Our target was a rhodanese domain-containing protein from Alphaproteobacteria. The binding site combined a helical surface, a short strand and the neighbouring loops, and the binder was an 84-residue miniprotein.

The target's sequence: MRPLLLALALTIATPAFAQANPQIDYPAFEALAARVAPQRAARLLAFDAFKAEAARPGALLLDARSKDAFARGHIKGAVNLPLTDFTADSLAAVIGPDTNRPILIYCNNNFSNDQSPVPVKAAALALNIQTFINLVGYGYPNVRELADVVDFNDPKVEWVTG

The starting binder: DDDIDYYLFERNGTLYLSLYADDDDEFDEALDIILLAIEALEENGEDIDSLVASIKIEGYYEFFKATRDGDKFYLKKEDFSDDF

Modelled complex:
């Protein structure tokens, strides 16, 4: 009688709650995003200022879109490191030893075109938000973001393929 | 152009070697520099556990990583471009 009751109890599956992955820290991300928000607000640049700062020696004009989107079109002088490729190592290799190096970022939502390679994303999920937070979180605080929406057909943008 | 600009620095036991190349010939020279750096680490790099290298060409990066296994480093090309 006991062996049958134990066998029946073992056939009743209890739901197993997965333990939180210690390599993922959602509360720390919320805190980081909250700290970054006022820093970002102070570092939004209109297009002419953005281009001028991106052209300075030592600046990095960073395009964190996919490799395919970058090849189909980007601002001249940009370098590509997709956000999904951000690690401590890849960022160190791209940015170099100066963690205060000026980094200029733009994304799809900086273009009015709303077509490949810059289809507009939902405003709360625009890539610039994620890129800015990630750069600061990896220890690169000197980030400047394009504030304007521009047409990549405007010659001042200097839109190129490759 | 035979001269290649570069960054070389250490952070937390990793050596970062970042190279620039204007064309395929400079890319090959940059790759040779990475291989020479690995040989130097095998001979004299007792506090270095890994090398992370990049070669910038035309606004893109090619990444390489070498990790220590015993008295040798094993180099592989890193592909971080996952579009999906």
């Amino acid at each position: 009688m006991r062996p049958l009751l134990l066998a029946l109890a073992l056939t009743i599956a209890t739901p197993a709650f997965a333990q939180a992955n210690p390599q993922i820290d959602y509360p720390a991300f919320e805190a980081l995003a909250a700290r970054v928000a006022p820093q970002r607000a102070a570092r939004l640049l209109a297009f002419d200022a953005f281009k001028a700062e991106a052209a300075r020696p030592g600046a990095l004009l960073l395009d964190a879109r996919s490799k395919d989107a970058f090849a189909r079109g980007h601002i001249k002088g940009a370098v590509n490191l997709p956000l999904t490729d951000f690690t401590a190592d890849s960022l160190a290799a791209v940015i170099g030893p100066d963690t205060n190096r000026p980094i200029l970022i733009y994304c799809n939502n900086n273009f009015s075109n709303d077509q490949s390679p810059v289809p507009v994303k939902a405003a709360a999920l625009a890539l610039n938000i994620q890129t800015f937070i990630n750069l600061v979180g990896y220890g690169y605080p000197n980030v400047r973001e394009l504030a304007d929406v521009v047409d990549f057909n405007d010659p001042k943008v200097e839109w190129v393929t490759g | 152009d035979d001269d290649i600009d570069y960054y070389l620095f250490e952070r937390n036991g990793t050596l970062y070697l970042s190279l620039y190349a204007d064309d395929d010939d400079e890319f090959d020279e940059a790759l040779d520099i990475i291989l020479l750096a690995i040989e130097a680490l095998e001979e004299n790099g007792e506090d270095i556990d890994s090398l992370v290298a990049s070669i910038k060409i035309e606004g893109y990066y090619e990444f390489f990583k070498a990790t220590r296994d015993g008295d040798k480093f094993y180099l592989k090309k890193e592909d971080f471009s996952d579009d999906f």

Every structure and binding change here came from a computational model assessing predicted interfaces, and none was measured. Each trial mutated the reference, the best binder up to that point.

The first trial combined Phe9→Leu and Phe63→Tyr. On the binder's first strand, Phe9 lay against the target's Ala92, Gly96 and Pro97; on its fourth, Phe63 touched target Leu81, Ser90, Ala93 and Val94. The predicted effect was highly unfavorable for binding. No reliable pose emerged. A smaller side chain or a hydroxyl in greasy surroundings could each have been responsible.

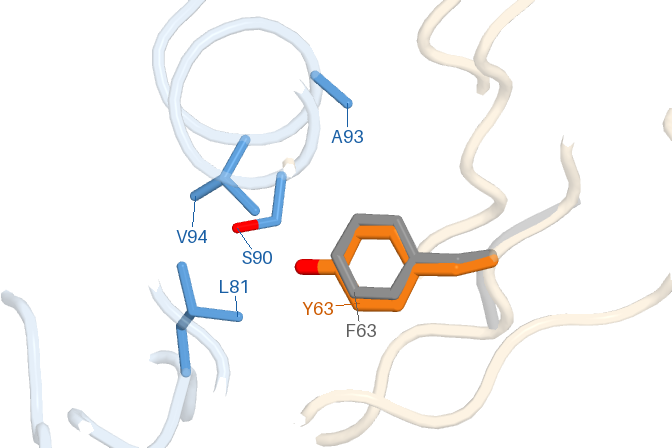
Phe63→Tyr, laid onto the earlier pose near target Leu81, Ser90, Ala93 and Val94, with the old side chain gray, the new one orange and target residues blue. Here and below, any dashes link polar atoms that lie close in one sampled model; a bond that most other predictions lack is treated as absent in the text.

Next came Arg11→Ala, at a first-strand residue that hydrogen-bonded to the target's Tyr140. Modelled binding deteriorated sharply versus the reference. The binder could no longer be placed with confidence, suggesting that arginine's long polar reach helped anchor it.

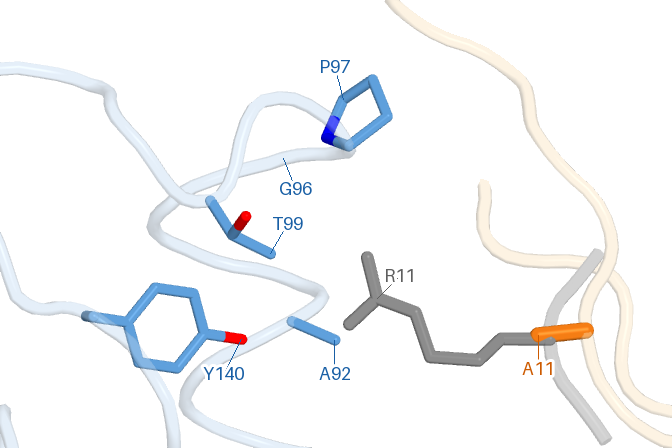
Arg11→Ala beside target Pro97, Thr99 and Tyr140.

The third trial made Tyr16→Gly and Ser18→Leu on the second strand. Tyr16 hydrogen-bonded to target Asp89 and rested on Asp89 and Ala92, while Ser18 bonded to the backbone of target Ala93. The pair greatly weakened the predicted interaction. There was no dependable pose, perhaps because both hydroxyls were gone, or because glycine tends to destabilize strands.

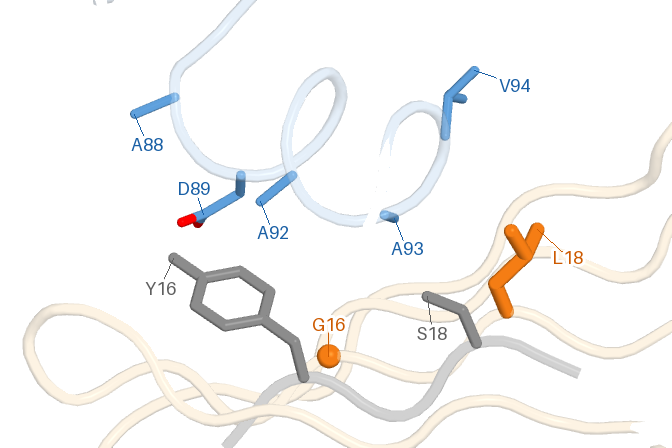
Tyr16→Gly and Ser18→Leu near target Asp89, Ala92 and Ala93.

Phe9→Leu and Arg11→Tyr then changed the ring on target Ala92, Gly96 and Pro97 and the hydrogen-bonding partner of target Tyr140. The model flagged a possible large affinity loss. The pose was again uncertain, and neither mutation could be blamed individually.

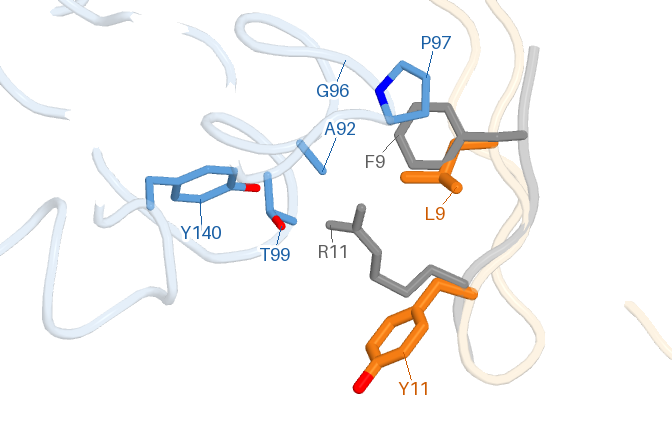
Phe9→Leu and Arg11→Tyr, laid onto the earlier pose near target Ala92, Gly96, Pro97 and Tyr140.

Trial five paired Arg11→Lys, at that same Tyr140 contact, with Phe80→Ile, at a loop residue lying on target Asp85 and Ser90. This variant was expected to lose much of its affinity. It had no convincing placement. Keeping the positive charge was apparently not enough, at least with the loop's ring also removed.

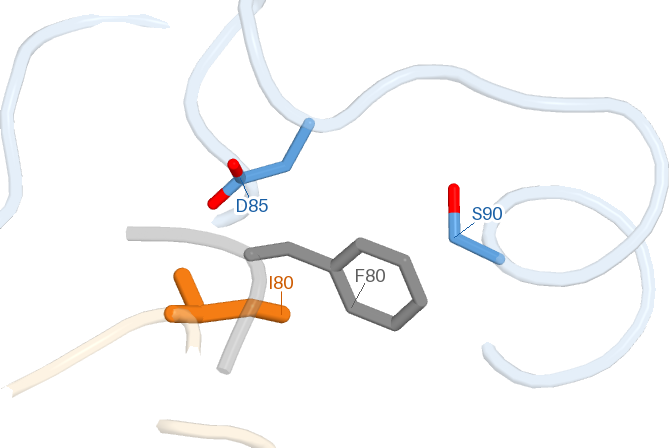
Phe80→Ile beside target Asp85 and Ser90.

Phe9→Ile and Tyr61→Lys followed. Phe9 covered the target's Ala92, Gly96 and Pro97, and fourth-strand Tyr61 touched its Val79 and Val94. The modelled association seemed to deteriorate severely. No trustworthy pose was found. Isoleucine lacks a flat face and lysine brought charge toward the valines, so either might have hurt.

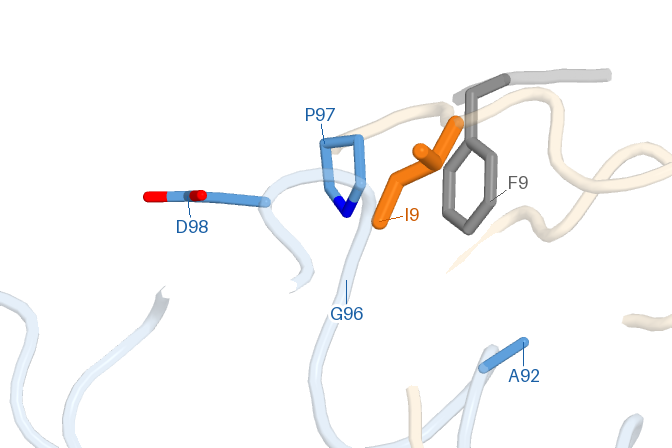
Phe9→Ile, laid onto the earlier pose near target Ala92, Gly96 and Pro97.

Asp83→Arg reversed a charge in the binder's tail, at a residue with no lasting target contact. The predicted effect was about neutral for binding. Arginine found no regular partner either, which probably explained the indifference.

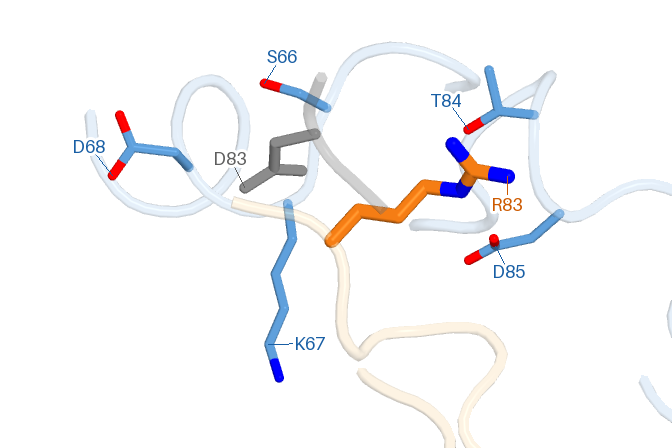
Asp83→Arg near target Lys67, Asp68 and Asp85.

Trial eight was Phe80→His, changing the ring against target Asp85 and Ser90. Computed binding held roughly steady. Histidine hydrogen-bonded to Asp85, plausibly making up for the lost packing. With no gain so far, the starting design remained the reference.

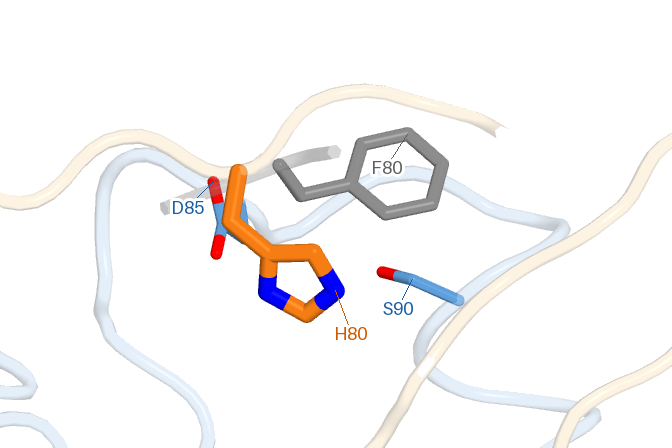
Phe80→His beside target Asp85 and Ser90.

Then came Leu35→Glu and Lys56→Asp. Leu35, in the binder's helix, had no consistent target contact, and third-strand Lys56 only grazed target Val79. Together they strengthened the predicted interaction, and both entered the reference. Neither new residue held a contact. Elsewhere, binder Tyr60 reached target Ala71 and binder Phe80 reached target Thr87, while binder Phe63 left target Val94 and binder Lys65 lost its salt bridge to target Asp89. These shifts did not clearly explain the gain.

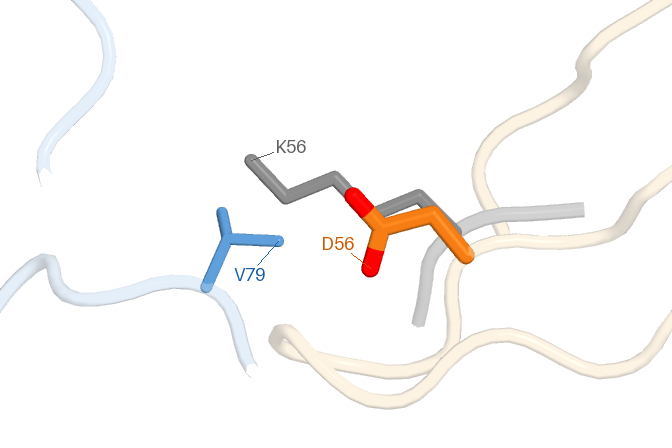
Lys56→Asp beside target Val79.

Trial ten made Tyr61→Ile alone, at the residue touching target Val79 and Val94. The model flagged a possible affinity gain, and the mutation was carried forward. Isoleucine kept both contacts. The binder's Tyr16 and Ser54 now engaged target Ala93, and its Phe63 regained target Val94, although its Tyr7 and Tyr60 gave up some contacts. A compact, strand-friendly side chain probably let the sheet settle closer to the target's helix.

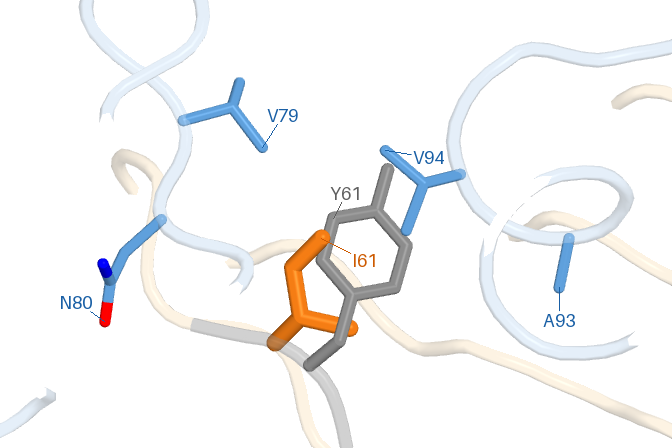
Tyr61→Ile near target Val79, Ala93 and Val94.

Ile61→Trp and Glu62→Asp changed that valine-facing residue and a neighbour with no persistent target contact. The variant was predicted to lose a great deal of affinity. Tryptophan still touched both valines, and binder Tyr7 and Tyr60 picked up target Gly96 and Lys67 respectively, but binder Tyr16 and Ser54 let go of target Ala93. The bulky ring may have propped the sheet away, though aspartate also suits strands poorly.

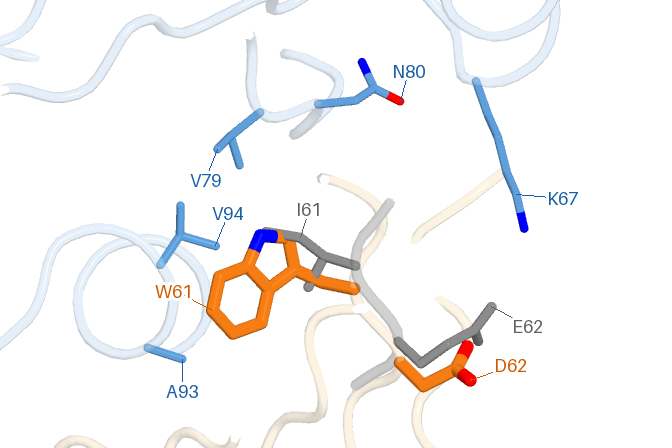
Ile61→Trp and Glu62→Asp near target Val79, Ala93 and Val94.

Trial twelve combined Phe9→Tyr, on the target's Ala92, Gly96 and Pro97, with Glu58→Gly, at a loop residue brushing target Phe70 and Ala78. The computed association appeared to worsen greatly. Tyrosine hydrogen-bonded to the backbones of Ala92 and Gly96 but no longer packed on Ala92, and glycine only skimmed Phe70. The new bonds may not have repaid the cost of burying a hydroxyl, or the loop may have become too flexible.

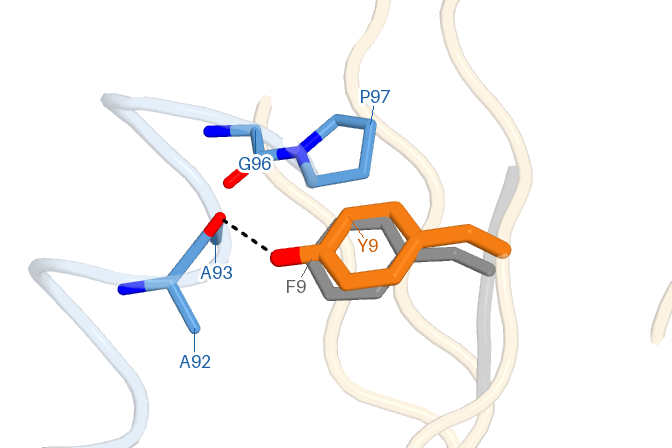
Phe9→Tyr beside target Ala92, Gly96 and Pro97.

Next were Tyr16→Phe and Gly59→Ser. Tyr16 bonded to target Asp89 and packed against Asp89, Ala92 and Ala93, while Gly59, in a loop, made a backbone-to-backbone hydrogen bond with target Asn80. The predicted effect was strongly unfavorable. Phenylalanine kept the packing without the bond, and serine traded Asn80 for target Phe70 and the Ala78 backbone. Binder Tyr60 lost target Phe70 and Ala71, and binder Ser54 lost target Ala93. Both the missing hydroxyl and a displaced loop were plausible causes.

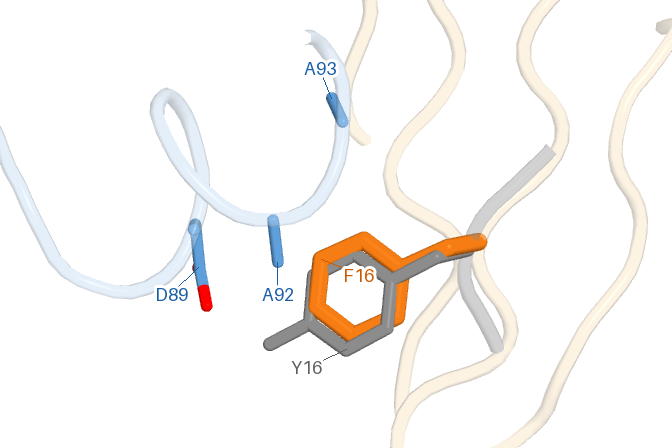
Tyr16→Phe beside target Asp89, Ala92 and Ala93.

Tyr6→Phe and Tyr7→Ile altered the first strand, where Tyr6 had no stable target contact and Tyr7 leaned on target Pro97. Modelled binding improved over the reference, and both were kept. Phe6 stayed clear of the target and Ile7 still touched Pro97. Isoleucine's liking for strands might have helped, but the contacts offered no explanation.

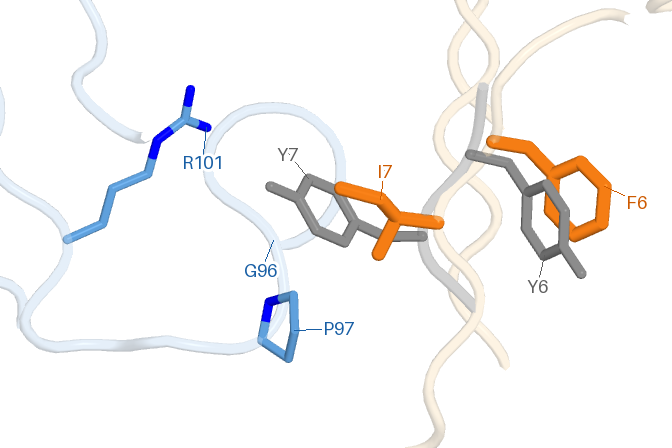
Tyr6→Phe and Tyr7→Ile near target Gly96, Pro97 and Arg101.

Trial fifteen made Arg11→Lys and Phe80→Thr. Arg11 now bonded to the backbone of target Pro97, and Phe80 lay on target Asp85 and Ser90. The pair weakened the predicted interaction. Lysine merely grazed target Thr99 and Tyr140, and threonine kept only Asp85. Binder Ile7 lost Pro97, while binder Ser54 and Phe63 lost target Ala93. Loosening these separate anchors probably unsettled the sheet between them.

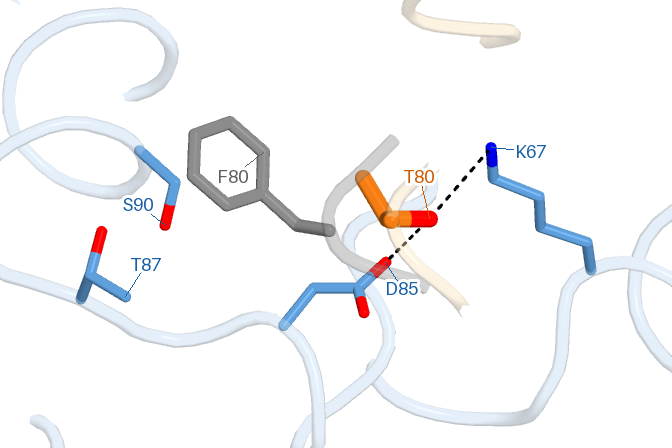
Phe80→Thr near target Asp85, Thr87 and Ser90.

Arg11→Ser and Ile61→Tyr replaced the residue bonding to the target's Pro97 backbone and the one resting on its Val79. The model flagged a possible steep loss of affinity. Serine held no contact, while tyrosine touched target Val79, Asn80 and Val94. Binder Phe63 lost target Ala93, though binder Ser54 packed against it. Both mutations may have contributed, since shortening position 11 and having tyrosine at 61 had each fared worse in isolation.

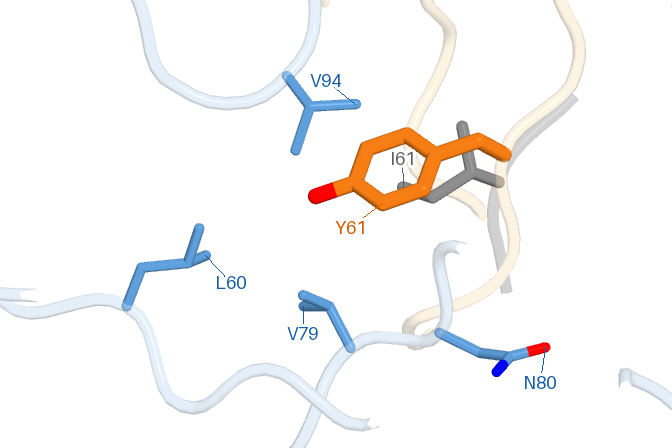
Ile61→Tyr near target Val79, Asn80 and Val94.

The best design overall was that of trial fourteen, carrying Tyr6→Phe, Tyr7→Ile, Leu35→Glu, Lys56→Asp and Tyr61→Ile. It was predicted to bind far better than the start, with a confidently modelled interface.

Its sequence: DDDIDFILFERNGTLYLSLYADDDDEFDEALDIIELAIEALEENGEDIDSLVASIDIEGYIEFFKATRDGDKFYLKKEDFSDDF

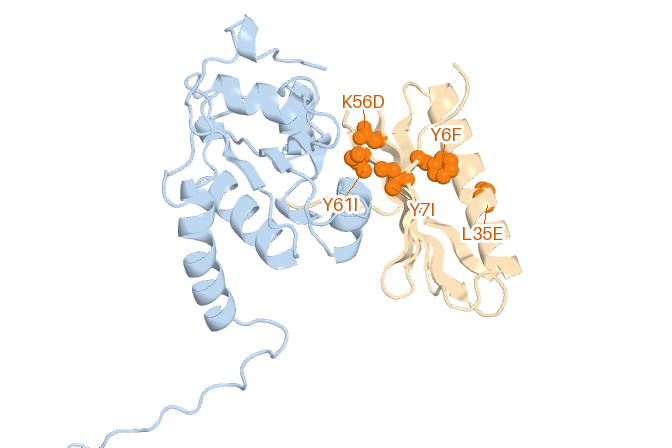
The final complex, with the target pale blue, the binder pale orange and side chains that differ from the start as orange spheres.

So what did this target want? The predictions favored a binder sheet laid across the target's stretch from Asp89 to Pro97. The clearest evidence, from single mutations, favored arginine at binder position 11, able to reach target Tyr140 or the Pro97 backbone, and compact isoleucine over tyrosine at 61, against target Val79. Binder position 80 accepted either phenylalanine or histidine beside target Asp85.

The predictions also favored keeping the binder's nonpolar Phe9 and Phe63 rings and its hydrogen-bonding Tyr16, Ser18 and Gly59, although these were only changed in pairs. The binder's Ser54 bond to target Ala93, Tyr60 packing on target Phe70 and Lys65 salt bridge to target Asp89 supported the final interface but were never tested directly. The things to avoid, by these predictions, were replacing Arg11, putting bulk or charge at 61, and stripping the rings or hydroxyls that held the binder against the target's helix.